Side-chain swaps in a nanobody against an RNA polymerase sigma subunit

The surface this nanobody covers, on an RNA polymerase sigma subunit from Myxococcota, combines a hydrophobic helical patch with a loop flanked by charged residues. All structures and outcomes here are computed rather than measured, with each effect judged by comparing predicted interfaces.

Target: MGTDAARAADRSLARRCAAGDADAQRALFRAHRERVHVVLYRILGTNREMEDLAQEAFLEIFRSLPRFRGEAQLSTWVDRITTRVATRHLRRKKGTPARLEAVAELVDGDDPARTVELREVARRLYGVLDALSPEMRIAYALHVVDGRPLREVAKLTDATLVATKTRVWRARRAVEARAARDPVLAEWVG

Starting design: QVQLVETGGGLVQPGGSLRLSCTASGFTFKAYFMNWVRQAPGKGLEWLSGITAILGYTYYADSVKGRFTISRDNAKNTLYLQMNSLQPDDTAVYFCARTRGRDLDDPDAYWGQGTQVTVSS

In silico complex, binder last:
């Protein structure tokens, strides 16, 4: 019911943005900026490069809008492009040592002790994820950390469902093997 | 044996607040994505909110964002839903559900029996 109206609104916004309507471009940016930041943060675990990567994502989103046909929600298209930007970033970093900063914008309550614990867990988890291939890291982050269904992860990563299941399985094995030697992570990874 | 038991429902006046609890047993609570879902009279299931197993990230349906707050206490094996600014159209049976992710069609999904929330004058 509401899906057809939402798709029509998405198509209209995309067409106006592609035609260079500055107000439409600002509206699209405002509607999706938090979504882009969340996806990047889930994959990367840090805000360090966030402004540059978010800018890159929006440039690619706007460049790609003439090809948006409204067959999926605009938010799905935004997530797919954002994931692609993160993938390229991770591939560039494989040739350069990087220091991962775990930034815990923790979403559960105002308990200071729980907040500190969750920040520590995040720091250790993303440190482990640094050892994975970009493909394994992204599949793990989207499915295990962000909770997305495997079907959706496959769409976001332009992979088959079978390939996605394999990436997640291998990522889980690798994370669990490393977490077994980390008393903090061992309680959380299973 | 897996169990999810919802409590905290009841009758409340418009504008009021309620806090629902869901106590889990029979499985490793902290390893699962947890959800709140409701079913209003004569309507289908409406997903409201979810919270991830790792790191506790929260997600909300637009219909409840800003009014409802999901949380979990893994030490107590308990999921919570704080509901503020309740209106008559929030009247429903409220269920908690465990899943492996945000997809309720998960074959590993398990549902509680639900608790009734009624908002009326």
């Amino acid at each position: 019911m509401g899906t057809d109206a939402a798709r029509a609104a998405d198509r209209s916004l995309a067409r106006r943005c592609a035609a260079g309507d500055a107000d439409a471009q600002r509206a699209l940016f405002r509607a999706h900026r938090e979504r882009v930041h969340v996806v990047l943060y889930r994959i990367l675990g840090t805000n360090r490069e966030m402004e540059d990567l978010a800018q890159e994502a929006f440039l690619e989103i706007f460049r790609s809008l003439p090809r948006f046909r409204g067959e999926a929600q605009l938010s799905t298209w935004v997530d797919r492009i954002t994931t692609r930007v993160a993938t390229r970033h991770l591939r560039r970093k494989k040739g350069t040592p990087a220091r991962l900063e775990a930034v815990a914008e923790l979403v559960d309550g105002d308990d200071p002790a729980r907040t500190v614990e969750l920040r520590e867990v995040a720091r250790r988890l993303y440190g482990v994820l640094d050892a994975l291939s970009p493909e394994m890291r992204i599949a793990y982050a989207l499915h295990v950390v962000d909770g997305r269904p495997l079907r959706e992860v496959a769409k976001l990563t332009d992979a088959t469902l079978v390939a996605t299941k394999t990436r997640v399985w291998r990522a889980r094995r690798a994370v669990e093997a490393r977490a077994a030697r980390d008393p903090v992570l061992a309680e959380w990874v299973g | 044996q897996v169990q999810l038991v919802e409590t905290g429902g009841g009758l409340v006046q418009p504008g009021g607040s309620l806090r629902l609890s869901c106590t889990a047993s029979g499985f490793t609570f902290k390893a699962y994505f947890m959800n709140w879902v409701r079913q209003a009279p004569g309507k289908g299931l409406e997903w409201l909110s979810g919270i991830t197993a790792i790191l506790g990230y929260t997600y909300y349906a637009d219909s409840v964002k800003g009014r409802f707050t999901i949380s979990r206490d893994n030490a107590k094996n308990t999921l919570y839903l704080q509901m503020n600014s309740l209106q008559p159209d929030d009247t429903a049976v409220y269920f908690c559900a465990r899943t492996r992710g945000r997809d309720l069609d998960d074959p590993d999904a398990y549902w509680g029996q639900g608790t009734q929330v009624t908002v009326s004058s």

Numbering runs sequentially along each chain, without an antibody scheme. At the start, the binder's CDR2 lays I54 and L55 against target L125, while its Y57 and Y59 meet target R42. CDR1 reaches target E187 and G147, and CDR3 follows the target from D146 to R151.

1. The candidate with T to E at position 52 and D to L at position 103 has a far looser predicted grip than the starting design. Binder T52 originally rests against target D146, and binder D103 forms a salt bridge with target R151. The variant cannot be placed reliably. Setting one acid beside another and removing a charge pair could both hurt.

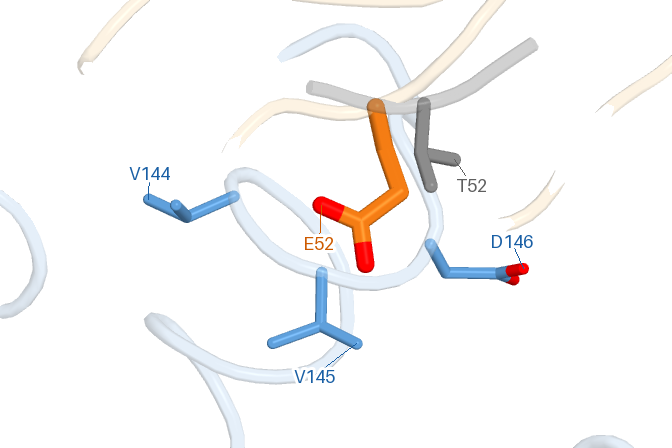
T to E at position 52, with the old side chain gray, the new one orange and target V144, V145 and D146 blue. The close-ups each come from a single predicted structure, whose polar contacts are dashed; some don't hold up in repeat predictions, and the text doesn't count them.

2. Modeling suggests that L to I at position 55 with G to I at position 56 loosens binding relative to the starting design. Binder L55 had nestled against target V121, A122 and L125, while G56 only grazed the target. The new pose is uncertain, but adjacent beta-branched residues may crowd this part of CDR2.

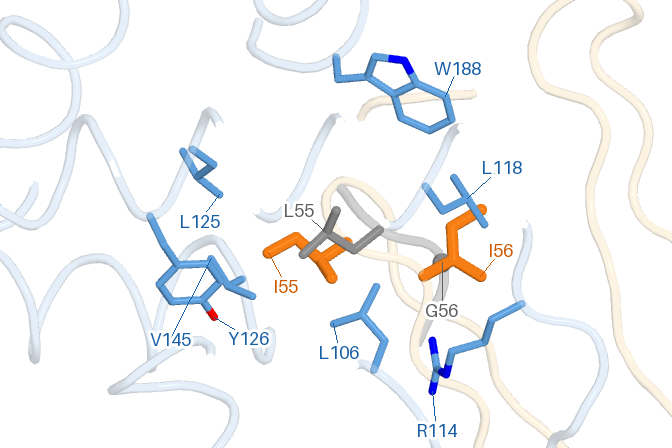
L to I at position 55 and G to I at position 56, with target L118, L125 and W188.

3. Per the model, binding moves sharply upward after K to N at position 30 and A to S at position 31. In CDR1, N30 keeps lysine's hydrogen bond to the target's E187 backbone and adds contact with target W188. Binder S31 meets target G190, where alanine had no lasting partner. The pose shifts, and short polar side chains may fit the target's tail more closely. Both swaps carry forward.

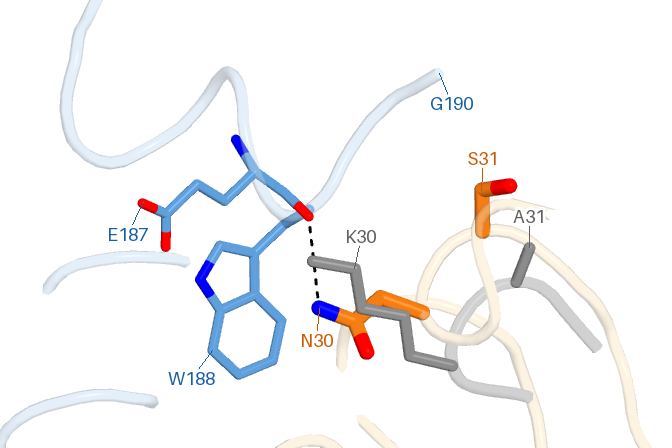
K to N at position 30 and A to S at position 31, with target E187, W188 and G190.

4. The model suggests that G to S at position 101 leaves affinity about where it was. This CDR3 glycine skims target H143 and G147, and serine extends that light touch to R148 and P149. Some packing elsewhere lapses, including binder N30 against target W188, and the swap is not kept.

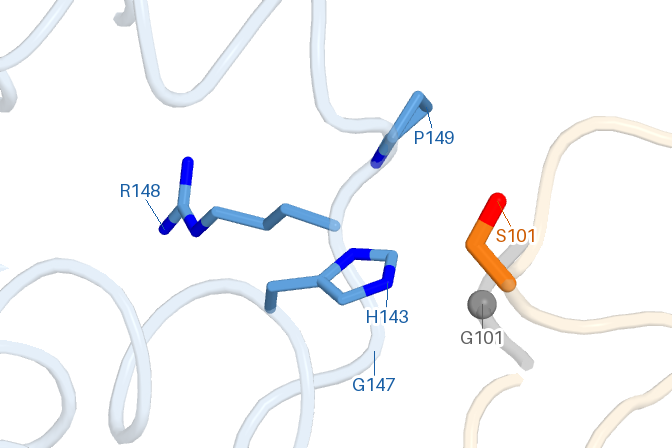
G to S at position 101, with target H143, G147, R148 and P149.

5. With F to H at position 33, Y to Q at position 57 and R to F at position 102, the predicted grip is far looser than that of the best design so far. In a shifted pose, binder H33 gains hydrogen bonds to the target backbone at H143 and V144, and binder F102 keeps the backbone bond to target G147. Binder Q57 hydrogen-bonds to target R42 but gives up tyrosine's contacts with D110, D111, P112 and V145, a loss that may outweigh the new bonds.

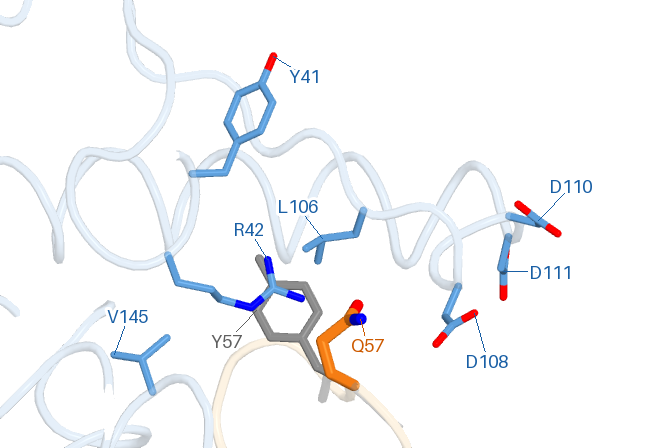
Y to Q at position 57, with target R42, D110, D111 and V145.

6. Modeling suggests that T to Y at position 28, T to H at position 52 and Y to H at position 57 together loosen binding greatly. Binder T28 had no consistent contact, whereas T52 sat against target V145 and D146. No dependable pose emerges. Histidine may be too bulky at 52 or cover too little at 57.

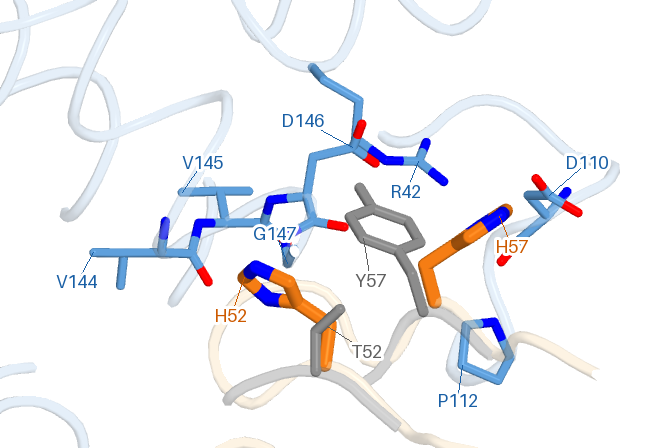
Y to H at position 57 and T to H at position 52, laid onto the earlier pose, with target R42, V145 and D146.

7. Per the model, binding moves steeply downward after T to S at position 58, G to R at position 101 and R to K at position 102. The nanobody adopts a different pose, with its R101 forming a salt bridge to target E117 and its K102 bonding to target E187 instead of G147. Binder position 58 loses a faint touch on target D110. A new salt bridge need not make up for a displaced CDR3.

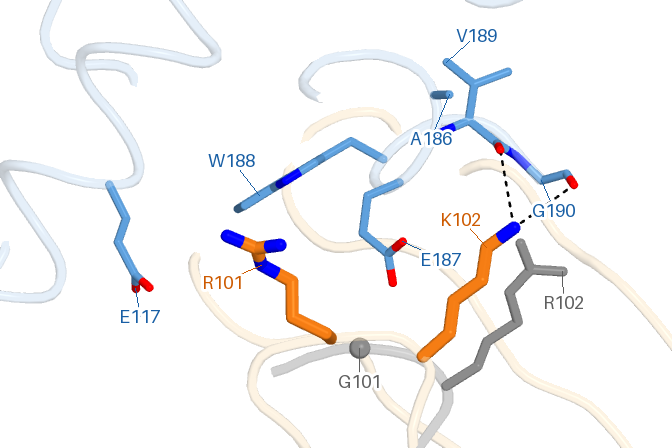
R to K at position 102 and G to R at position 101, with the old binder laid onto the new pose near target E117 and E187.

8. The model suggests that I to R at position 54, Y to D at position 57 and G to L at position 101 leave affinity far lower. Binder I54 had loosely faced hydrophobic target residues, including L125 and W188, an unpromising setting for a charge. Aspartate also removes the ring that lay against target R42. Without a trustworthy pose, both explanations are tentative.

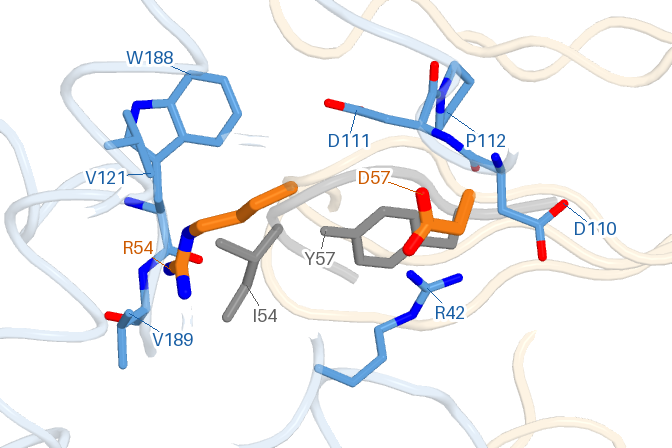
Y to D at position 57 and I to R at position 54, laid onto the earlier pose, with target R42, D110 and W188.

9. The candidate with F to N at position 33, I to F at position 54 and R to F at position 102 has a much looser predicted grip. Binder F33 and R102 both met target G147, so replacing them together may unsettle the hold on that loop. The model finds no reliable placement, and no single swap can be blamed.

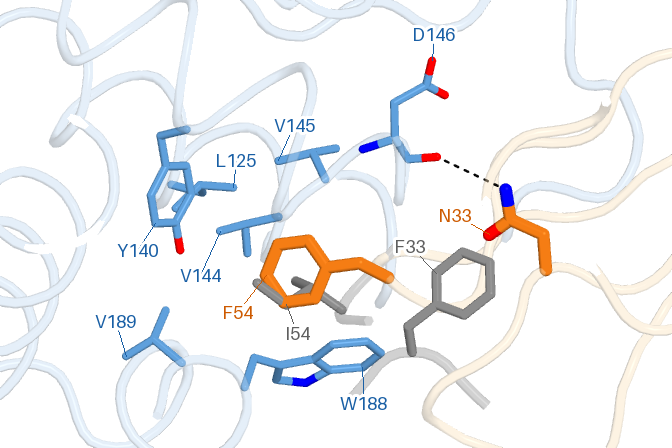
I to F at position 54 and F to N at position 33, with target L125, V144 and W188.

10. The modeled complex suggests that R to G at position 102 loosens binding. The binder loses its backbone hydrogen bond to target G147, and its contact with target P149 fades. Glycine could make the same bond in principle, so the side chain may help hold CDR3 in shape. New bonds to target R172 and L150 do not appear to compensate.

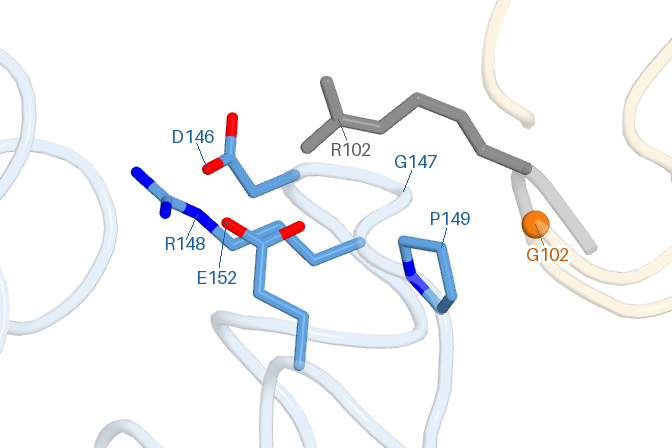
R to G at position 102, with target G147, R148 and P149.

11. Per the model, binding drops sharply after L to I at position 55 and G to Y at position 56. Binder I55 retains target A122 but loses V121 and L125, while binder Y56 reaches target L118 and W188. The pose shifts, and binder N30, F33 and T52 each lose a contact. As in candidate 2, the original leucine and glycine pair seems to fit better.

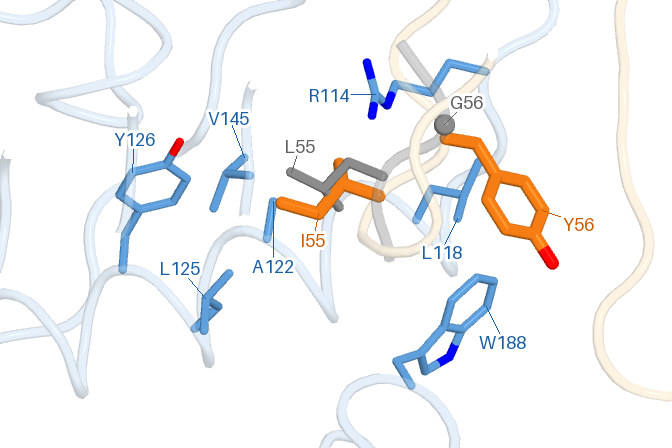
L to I at position 55 and G to Y at position 56, with target L118, A122, L125 and W188.

12. The model suggests that Y to F at position 57, Y to Q at position 59 and G to T at position 101 leave affinity lower. In a shifted pose, binder F57 still covers target R42 and V145, and binder T101 meets target R148 and P149. Binder Q59, however, loses tyrosine's hydrogen bonds to target D146, a plausible source of the decline.

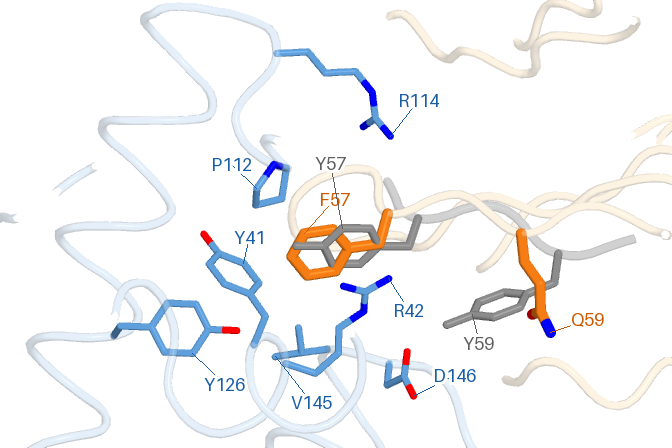
Y to F at position 57 and Y to Q at position 59, with target R42, V145 and D146.

13. With Y to Q at position 57 alone, the predicted grip is far looser. This isolates one swap from candidate 5, and it is enough to leave the pose unresolved. Tyrosine's broad ring probably supplies packing across target R42, P112 and V145 that flexible glutamine cannot.

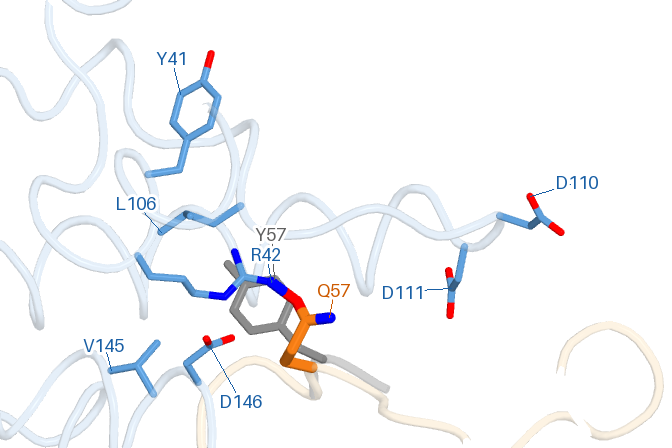
Y to Q at position 57, with target R42, D110, V145 and D146.

14. The modeled complex suggests that S to L at position 31 with R to W at position 100 loosens binding. Binder position 31 trades target G190 for V189, and the hydrogen bond from binder N30 moves from target E187 to W188. Binder W100 still touches target R172 and removes a pairing of like charges, so the contacts do not readily explain the loss.

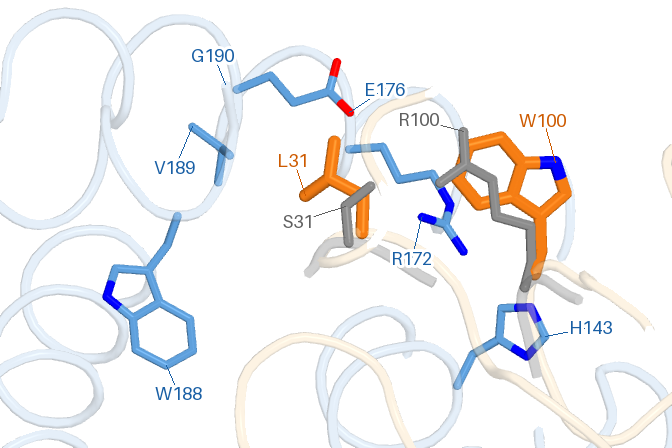
R to W at position 100 and S to L at position 31, with target R172, V189 and G190.

15. Per the model, binding moves upward after F to M at position 33. Both side chains lie against target G147, so the benefit may be indirect, with pliable methionine letting CDR3 settle. Binder R102 gains a hydrogen bond to the target's D146 backbone as binder Y59 loses one, and binder D105 forms a salt bridge with target R151. The swap carries forward.

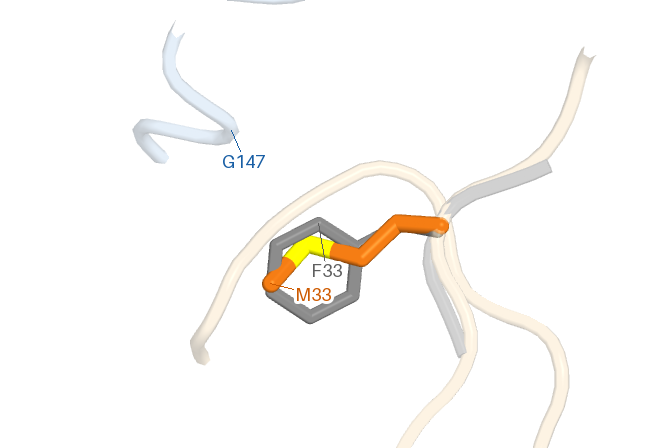
F to M at position 33, with target G147.

16. The model suggests that Y to W at position 32, I to F at position 54 and R to E at position 100 leave affinity higher than in the best design so far. Binder F54 keeps target L125 and W188 and adds V189, while binder W32 only brushes the surface. Where arginine had skimmed target H143, binder E100 hydrogen-bonds to it and forms a salt bridge with target R172. Fuller packing and complementary charge may both help, though F54 also appeared in the unfavorable candidate 9. All three swaps are kept.

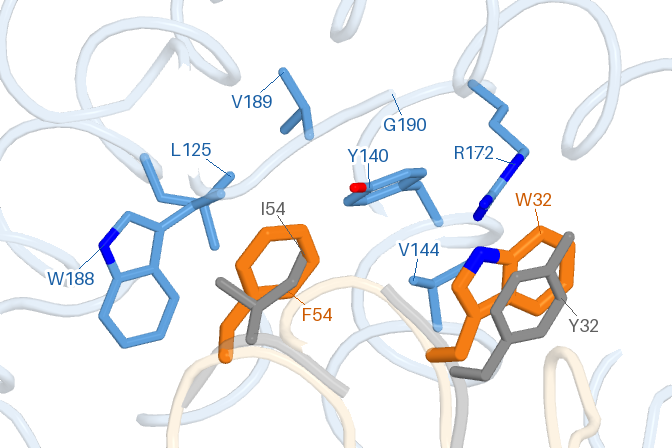
I to F at position 54 and Y to W at position 32, with target L125, R172, W188 and V189.

Candidate 16 is the best overall and is predicted to bind far better than the start. It carries N30, S31, W32, M33, F54 and E100, and its interface is modeled with confidence.

Final design: QVQLVETGGGLVQPGGSLRLSCTASGFTFNSWMMNWVRQAPGKGLEWLSGITAFLGYTYYADSVKGRFTISRDNAKNTLYLQMNSLQPDDTAVYFCARTEGRDLDDPDAYWGQGTQVTVSS

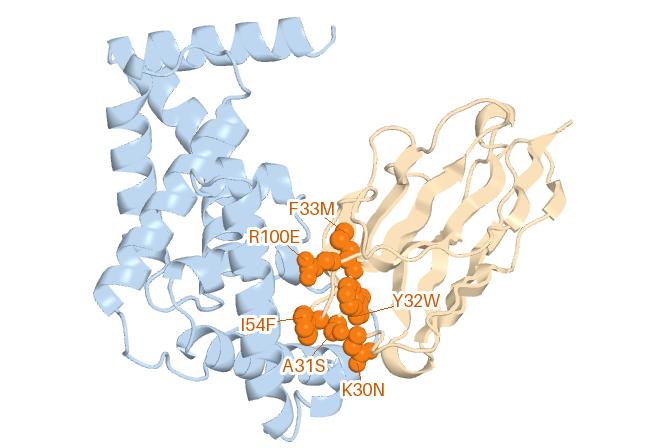
The final complex, with the target pale blue, the binder pale orange and side chains that differ from the start as orange spheres.

The predictions favor a binder whose CDR2 covers the target's hydrophobic patch with F54 and L55, lays an aromatic ring at 57 against target R42, and hydrogen-bonds to target D146 through Y59. Short polar residues at binder positions 28, 30 and 31 suit the target's tail, and methionine is preferred to phenylalanine at 33. In CDR3, the favored arrangement has an acid at 100 facing target H143 and R172, with binder R102 and D103 following the target from G147 to L150.

Single swaps support the choices at 33, 57 and 102, while the rest depend on grouped swaps and modeled contacts. The predictions argue most directly against glutamine at 57 and glycine at 102. More tentatively, they disfavor bulk at 52 or 56, an acid facing target D146, and a charge in the hydrophobic patch.